The target was a CopG-family ribbon-helix-helix protein from Flavobacterium.

Target sequence: MKTVILNVRVSEETRDALIEESSNKGISISENIRAILSNHIKEDIDEENTDFSAFANGFYNSNEFLYLITWIYDKKGQPQDNSEKHILIELKNILLRVIKDNALPKHLIEEFENVLVDLIRVINQYNPGNNQFKFCKLFENESFDYSGFSAHIASKGSITRIYI

Starting nanobody, numbered sequentially along the chain: QVQLQESGGGLVQAGGSLRLSCAASGSIDSLNRVGWYRQAPGKEREFVAGITIADRTDYADSVKGRFTISRDNDTVYLQMNSLKPEDTAVYYCAAGDYAYRDRYEDMNYWGQGTQVTVSS

The two are predicted to dock like this:
């Protein structure tokens, strides 16, 4: 196949992240960029789960998804929540969309369903200034699998595939 | 507390159908999973079908295509079609607050069971 040179301007933050990722993989930055671009063009198909193609459909580039994930991670070890009720209802609706799209592996969908149960309970028992979540408590068997979710996102391979 | 009550069991000819119901009392909004289990004489209890708070369903391989789980408010149904003699068992409804990593054995609440007998 013939090759061409592409010139693109990237932020210093993006460049530094690519350098670090390439070093961790034991490959050159050029090899990593080529792999990322090739994978992006071809990779909307996951042989393990056909629903993984929805990851590439832009939902995971959305402010809504970022909002939900940021909230879930902010809750890690922080069961107290001061959000107004309408914010919790908005989070619930986003969470239902994540689960309904069925884009994640089954075990991660089940983690989100546990968050949904807890969120519905807190909404139904809403008590401003005294809401407590269970899904985020450290050292509990039922806690959200933060490390497993982070590993899944990292396994999708590219900072450019998970937009903020 | 959540209380579960099964109904709809009985005697049926092979190839026939039955519909089991599981009525829950208490706060069903706090339940993640509701499932059906069965135990034949001399055998271990086995998972049959489950449904989540988000209406995702799962089935044991032995019943896929023949059984359908569904939910309507506080009632969970198991439609059992094309019944076979090996489906003969006591069927239990079970529910849990959380599902931990695909384990239905972590159910917090159990019904008393309903007998299903499939004659040859």
């Amino acid at each position: 196949m013939k090759t061409v040179i592409l010139n693109v301007r990237v932020s210093e933050e993006t460049r530094d992240a690519l350098i670090e990722e390439s070093s961790n993989k034991g490959i050159s930055i050029s090899e990593n960029i080529r792999a990322i671009l090739s994978n992006h063009i071809k990779e909307d198909i996951d042989e393990e789960n056909t629903d993984f193609s929805a990851f590439a459909n832009g939902f995971y580039n959305s402010n809504e998804f970022l909002y939900l994930i940021t909230w879930i991670y902010d809750k890690k070890g922080q069961p107290q929540d001061n959000s107004e009720k309408h914010i919790l209802i908005e989070l619930k609706n986003i969470l239902l969309r994540v689960i309904k799209d069925n884009a994640l592996p089954k075990h991660l969908i089940e983690e989100f369903e546990n968050v949904l149960v807890d969120l519905i309970r807190v909404i139904n028992q809403y008590n401003p200034g005294n809401n407590q979540f269970k899904f985020c408590k450290l050292f509990e068997n039922e806690s959200f699998d933060y490390s497993g979710f982070s590993a899944h996102i990292a396994s999708k391979g590219s900072i450019t595939r998970i937009y903020i | 507390q959540v209380q579960l009550q099964e109904s709809g069991g009985g005697l049926v000819q092979a190839g026939g159908s039955l519909r089991l119901s599981c009525a829950a009392s208490g706060s069903i909004d706090s339940l993640n999973r509701v499932g059906w289990y069965r135990q034949a004489p001399g055998k271990e209890r086995e998972f049959v079908a489950g449904i989540t708070i988000a209406d995702r369903t799962d089935y044991a391989d032995s019943v896929k295509g023949r059984f359908t789980i569904s939910r309507d408010n506080d009632t969970v149904y198991l439609q059992m079609n094309s019944l076979k003699p090996e489906d003969t068992a006591v069927y239990y409804c079970a529910a849990g607050d959380y599902a931990y990593r695909d384990r239905y054995e972590d159910m917090n609440y159990w019904g008393q069971g309903t007998q299903v007998t499939v004659s040859s």

All structures and binding effects described here were predicted by computation, and none was measured.

The first design combined D58Y in CDR2 with Y100S in CDR3, and predicted binding went down from the start. Binder Tyr100 had rested against target Glu142, whereas the shorter serine found no lasting contact. Position 58 only grazed target Lys106 with either residue, so losing the ring at 100 was the likelier cause. Neither substitution was kept.

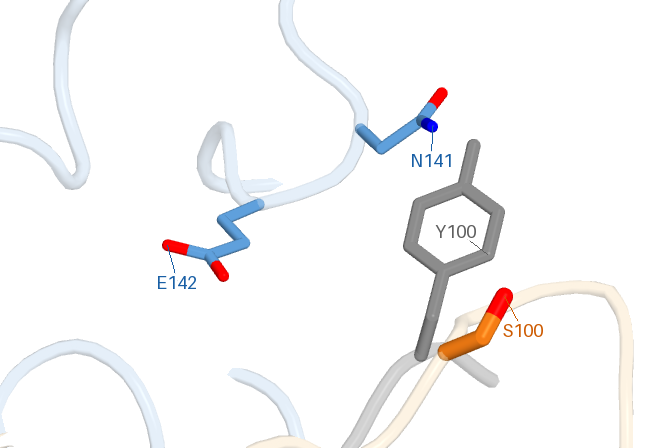
Y100S near target Asn141 and Glu142, with the old side chain in gray, the new one in orange and target residues in blue. Each close-up shows one of several predicted models, with close polar atoms joined by dashes; the text counts only contacts that most of the models share.

Y98G with D102G, both in CDR3, gave a predicted affinity gain. Binder Tyr98 had lain against target Asn114 and Lys134, while Gly98 only brushed Asn114 and Glu142. Binder Asp102 had lacked a stable partner, and Gly102 just reached target Glu110. Binder Ala99 gained packing and a backbone hydrogen bond with target Glu142, although binder Arg56 came near the like-charged target Lys106. A more flexible, less acidic loop may have suited this glutamate-rich surface. This became the best design so far.

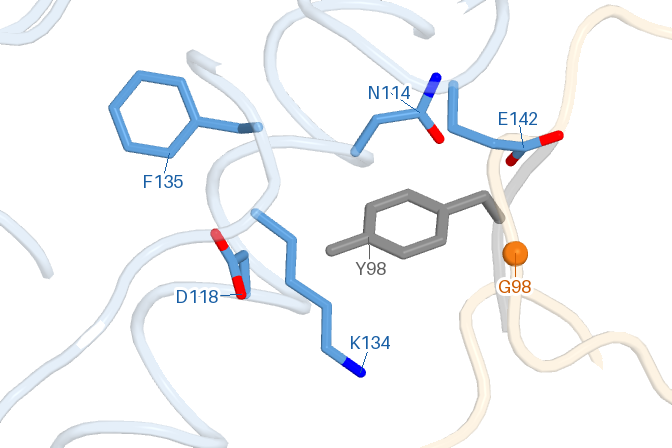
Y98G with target Asn114, Lys134 and Glu142.

The model indicated that R101Y in CDR3 greatly weakened the interface. Binder Arg101 had formed a salt bridge with target Glu111 and hydrogen bonds to the backbone of target Asn141 and Ser143. With tyrosine, the binder could not be placed reliably, probably because a neutral ring cannot replace arginine's charge and spread of hydrogen-bond donors. Arg101 stayed.

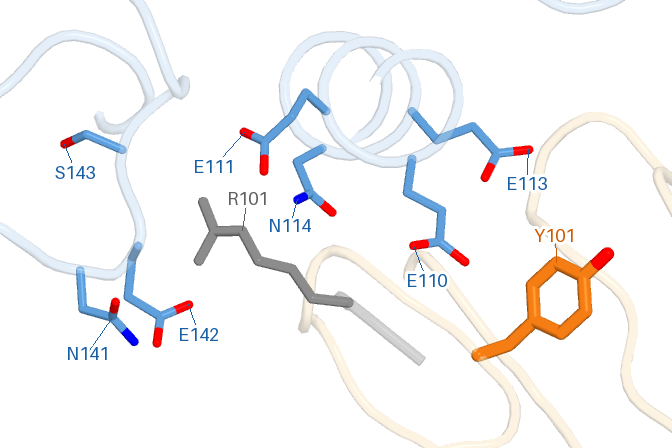
R101Y laid onto the earlier design's pose, with target Glu111, Asn141 and Ser143.

As for R101Y paired with R103G, this design was predicted to bind far worse than the best so far. Binder Arg103 had only skimmed target Asn141, and removing it did not make up for losing Arg101. The binding position was again uncertain, and the pair was dropped.

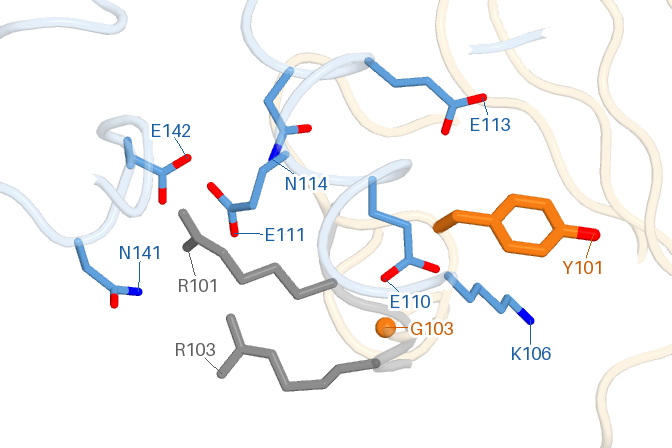
R101Y and R103G laid onto the earlier design's pose, with target Glu110, Glu111 and Asn141.

G98M with R103G was predicted to be affinity-enhancing. Where glycine had made little contact, binder Met98 packed against target Val117, Asp118 and Lys134, plausibly because its flexible, nonpolar chain fitted their hydrocarbon portions. The backbone of binder Gly103 hydrogen-bonded to target Glu110, and binder Arg33 gained salt bridges with target Glu110 and Glu113. Binder Arg56 no longer sat close to target Lys106, though Ala99 lost its hydrogen bond to target Glu142. Either substitution could have helped, and both entered the best design so far.

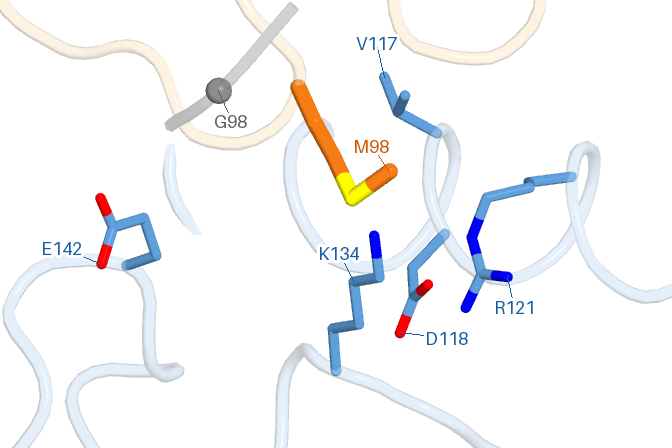
G98M with target Val117, Asp118 and Lys134.

With S30Y in CDR1 and R56K in CDR2, predicted binding fell. Binder Ser30 had hardly met target Val117, while Tyr30 packed against target Arg121 and hydrogen-bonded to Gln125. However, binder Arg56 had lain on target Ile99 and Ile109 and formed a salt bridge with Glu113, and Lys56 exchanged all this for a hydrogen bond to target Asn102. Binder Thr52 also lost target Glu113, and binder Arg33 lost target Glu110. Positive charge alone seemed insufficient at 56, and neither change was retained.

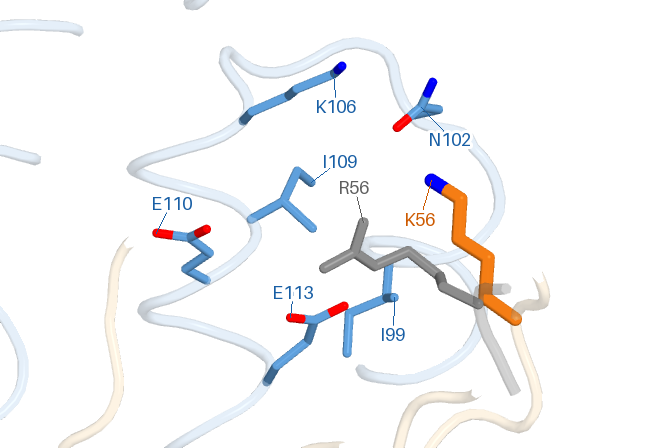
R56K with target Ile99, Asn102, Ile109 and Glu113.

L31R in CDR1 with R56K led to a large predicted affinity loss. Binder Leu31 had only grazed target Val117, and the new design had no dependable placement. Losing the Arg56 contacts probably contributed, and arginine at 31 may have added to the cost. Both substitutions were discarded.

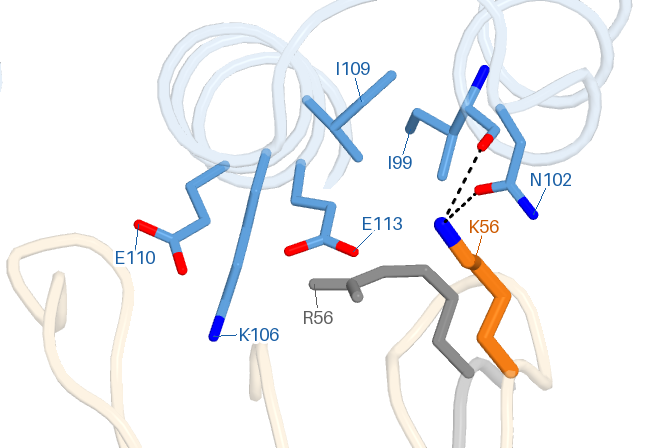
R56K with target Ile99, Ile109 and Glu113.

According to the model, R101Y alone, now alongside Met98 and Gly103, severely weakened the interface. No reliable complex emerged, so the revised loop apparently still depended on Arg101 holding target Glu111 and the backbone of Asn141 and Ser143. The best design so far was unchanged.

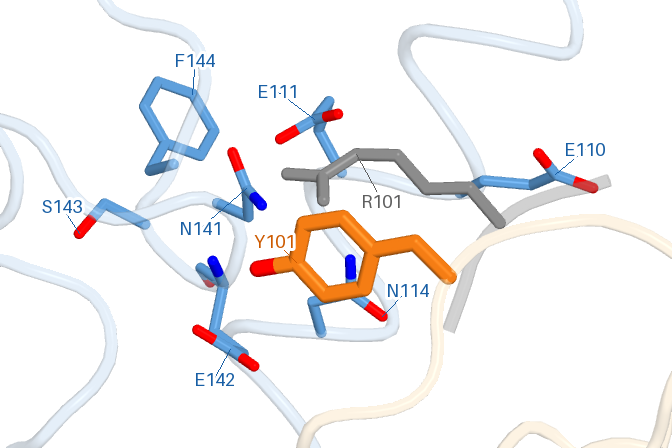
R101Y superimposed on the earlier design's pose, with target Glu111, Asn141 and Ser143.

The R56Y design was expected to bind the target far worse. Its position on the target was unresolved. Tyrosine could in principle cover target Ile99 and Ile109 but could not form a salt bridge with Glu113, suggesting that the site favored arginine's combination of a hydrocarbon stem and a broad charged tip. Arg56 was retained.

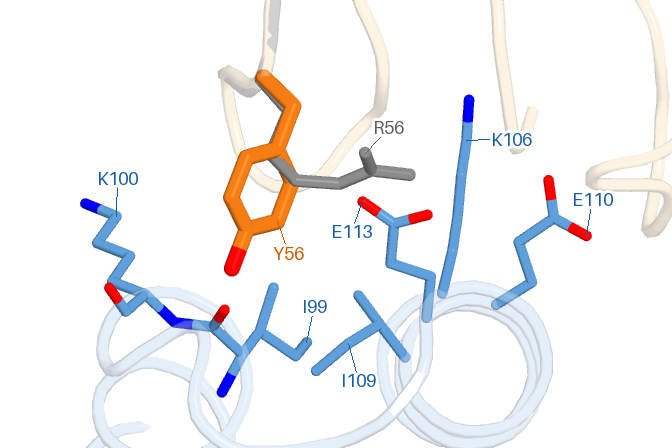
R56Y laid onto the earlier design's pose, with target Ile99, Ile109 and Glu113.

L31I with M98Y was computed to be roughly affinity-neutral. Binder Ile31, like leucine, only brushed target Val117. Binder Tyr98 kept methionine's packing against target Val117, Asp118 and Lys134, and added contact with Glu142 and a hydrogen bond to the Phe135 backbone. Binder Ala99 gained a backbone hydrogen bond to target Asn114, while binder Arg56 again approached target Lys106. The added contacts brought no net benefit, and the pair was not adopted.

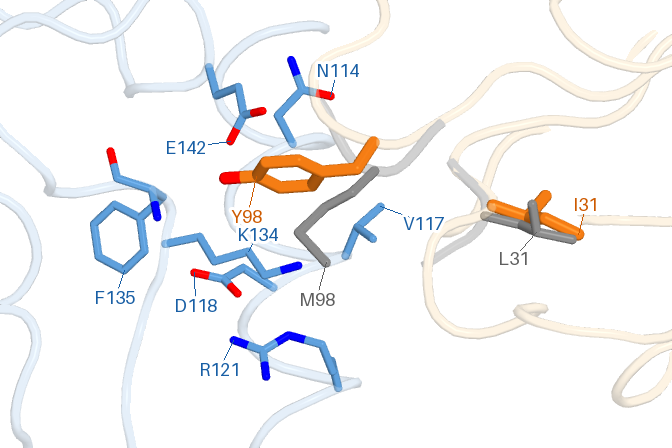
M98Y and L31I with target Val117, Asp118, Lys134, Phe135 and Glu142.

With T52R in CDR2 and R101Y, predicted binding dropped sharply. Binder Thr52 had packed against and hydrogen-bonded to target Glu113. Arginine might have complemented that acid, but the design could not be positioned with confidence. Because R101Y alone had done the same, little could be learned about T52R. Neither was carried forward.

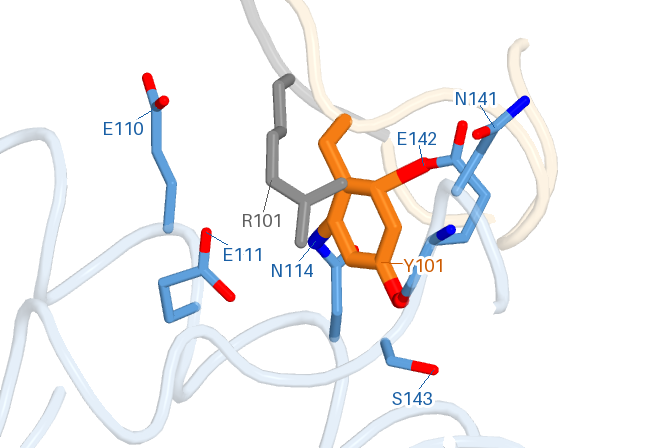
R101Y with target Glu111, Asn141 and Ser143.

D29F in CDR1 with G102R produced a large loss in predicted affinity. Binder Asp29 had rested on target Arg121 and hydrogen-bonded to Gln125, polar partners suited to a carboxylate, whereas Phe29 merely skimmed target Val117. Binder Arg102 traded glycine's backbone hydrogen bond to target Glu110 for a salt bridge with Glu111. Target Glu110 switched its salt bridge from binder Arg33 to Arg56, which also neared target Lys106, and binder Ala99 came off target Glu142. The new charge pairs apparently could not cover the losses, and the design was set aside.

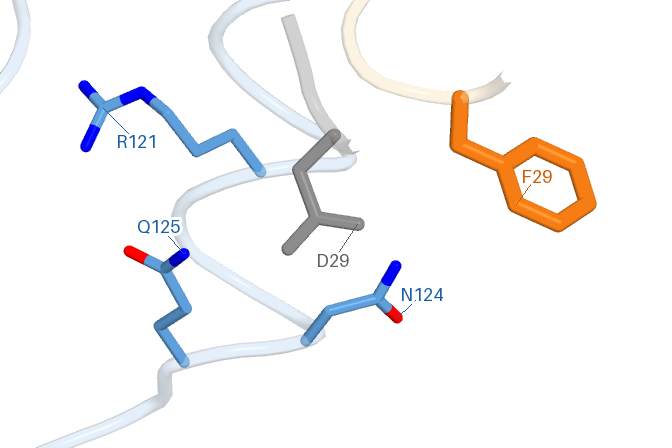
D29F with target Arg121, Asn124 and Gln125.

The model indicated that L31I alone strengthened the interface. The contacts did not explain why: either residue only grazed target Val117. Binder Met98 gained packing against target Asn114, but binder Asn32 left target Val117, and binder Arg33 lost its salt bridges to target Glu110 and Glu113. This became the best design so far, hinting that M98Y had offset the benefit of L31I earlier.

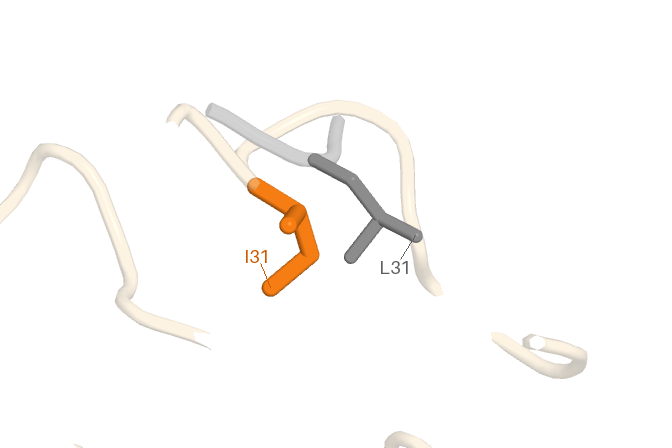
L31I, with no target residue close enough to be drawn.

When S30Y was combined with R101S, the design was predicted to bind worse. Binder Tyr30 hydrogen-bonded to target Arg121 and packed against Arg121 and Lys134, where serine had made only glancing contacts. Binder Ser101, however, kept none of arginine's hold on target Glu111, Asn141 and Ser143. That loss probably outweighed the new contacts, and neither substitution was kept.

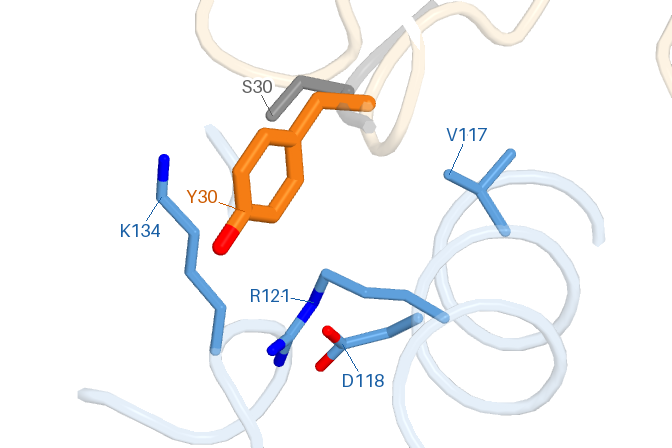
S30Y with target Val117, Arg121 and Lys134.

The reversion G103R was predicted to be affinity-reducing. Neither residue made a persistent target contact in this background. Binder Arg33 regained its salt bridge to target Glu110, and binder Met98 gained packing against target Asp118 and Phe135, so the contacts did not account for the decline. Glycine, which may have permitted a more favorable loop shape, stayed.

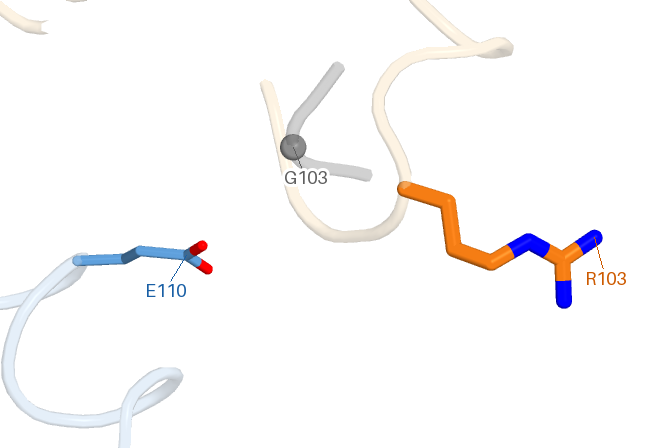
G103R with target Glu110.

With I53V in CDR2 and R101Y, predicted binding went down. Binder Ile53 had covered the hydrophobic target residues Leu116, Val117 and Ile120, and the shorter valine lost Ile120 while picking up Glu113. Binder Tyr101 had no lasting partner. Losing Arg101 was the likely main cost, though it was unclear why the decline was milder than in other R101Y designs. The pair was not retained.

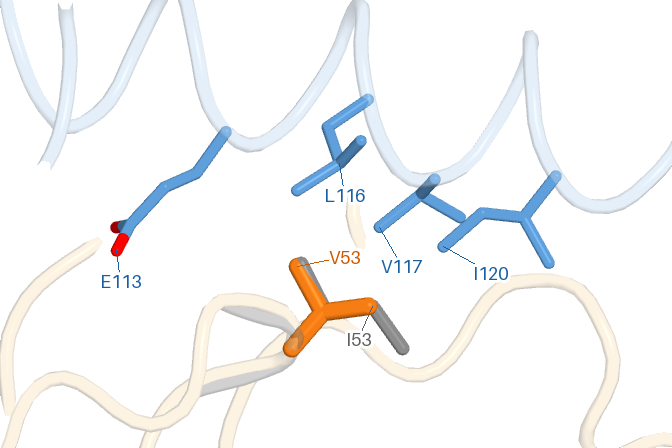
I53V with target Glu113, Leu116, Val117 and Ile120.

The best design overall carried L31I, Y98M, D102G and R103G relative to the start. It was predicted to bind far better than the starting nanobody, with a confidently modelled interface.

Final sequence: QVQLQESGGGLVQAGGSLRLSCAASGSIDSINRVGWYRQAPGKEREFVAGITIADRTDYADSVKGRFTISRDNDTVYLQMNSLKPEDTAVYYCAAGDMAYRGGYEDMNYWGQGTQVTVSS

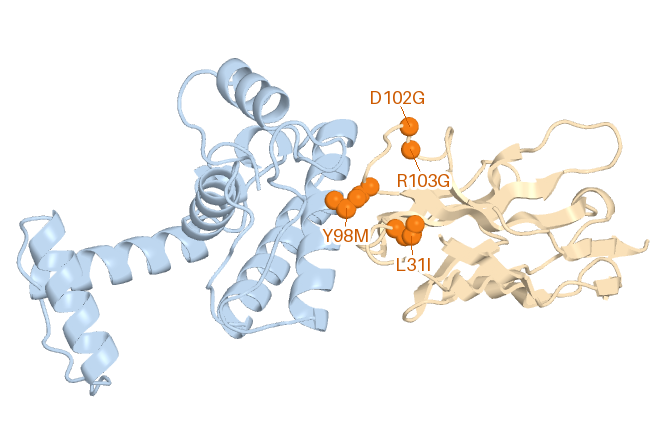
The whole final complex, with the target in pale blue, the binder in pale orange and side chains that differ from the start as orange spheres.

The predictions favored a binder that met this target's acidic helical surface with arginines at 56 and 101. Arg101 joined target Glu111 to the loop backbone at Asn141 and Ser143, and Arg56 paired with target Glu113 while lying against Ile109. Nonpolar binder side chains supplied packing: Ile53 on target Leu116, Val117 and Ile120, Ala54 on Ile99, Met98 on Asn114, Val117 and Glu142, and Ala99 on Glu142. The binder's small polar Asp29, Asn32 and Thr52 hydrogen-bonded to target Gln125, Asn114 and Glu113, respectively.

The predictions also favored isoleucine at binder position 31 and glycine at 103, despite little direct contact, and possibly glycine at 102, which was never changed alone. They argued against replacing Arg56, even with lysine, against tyrosine or serine at 101, and against combining D29F with G102R. Extra tyrosine contacts at 30 or 98 brought no net predicted gain in the combinations tried.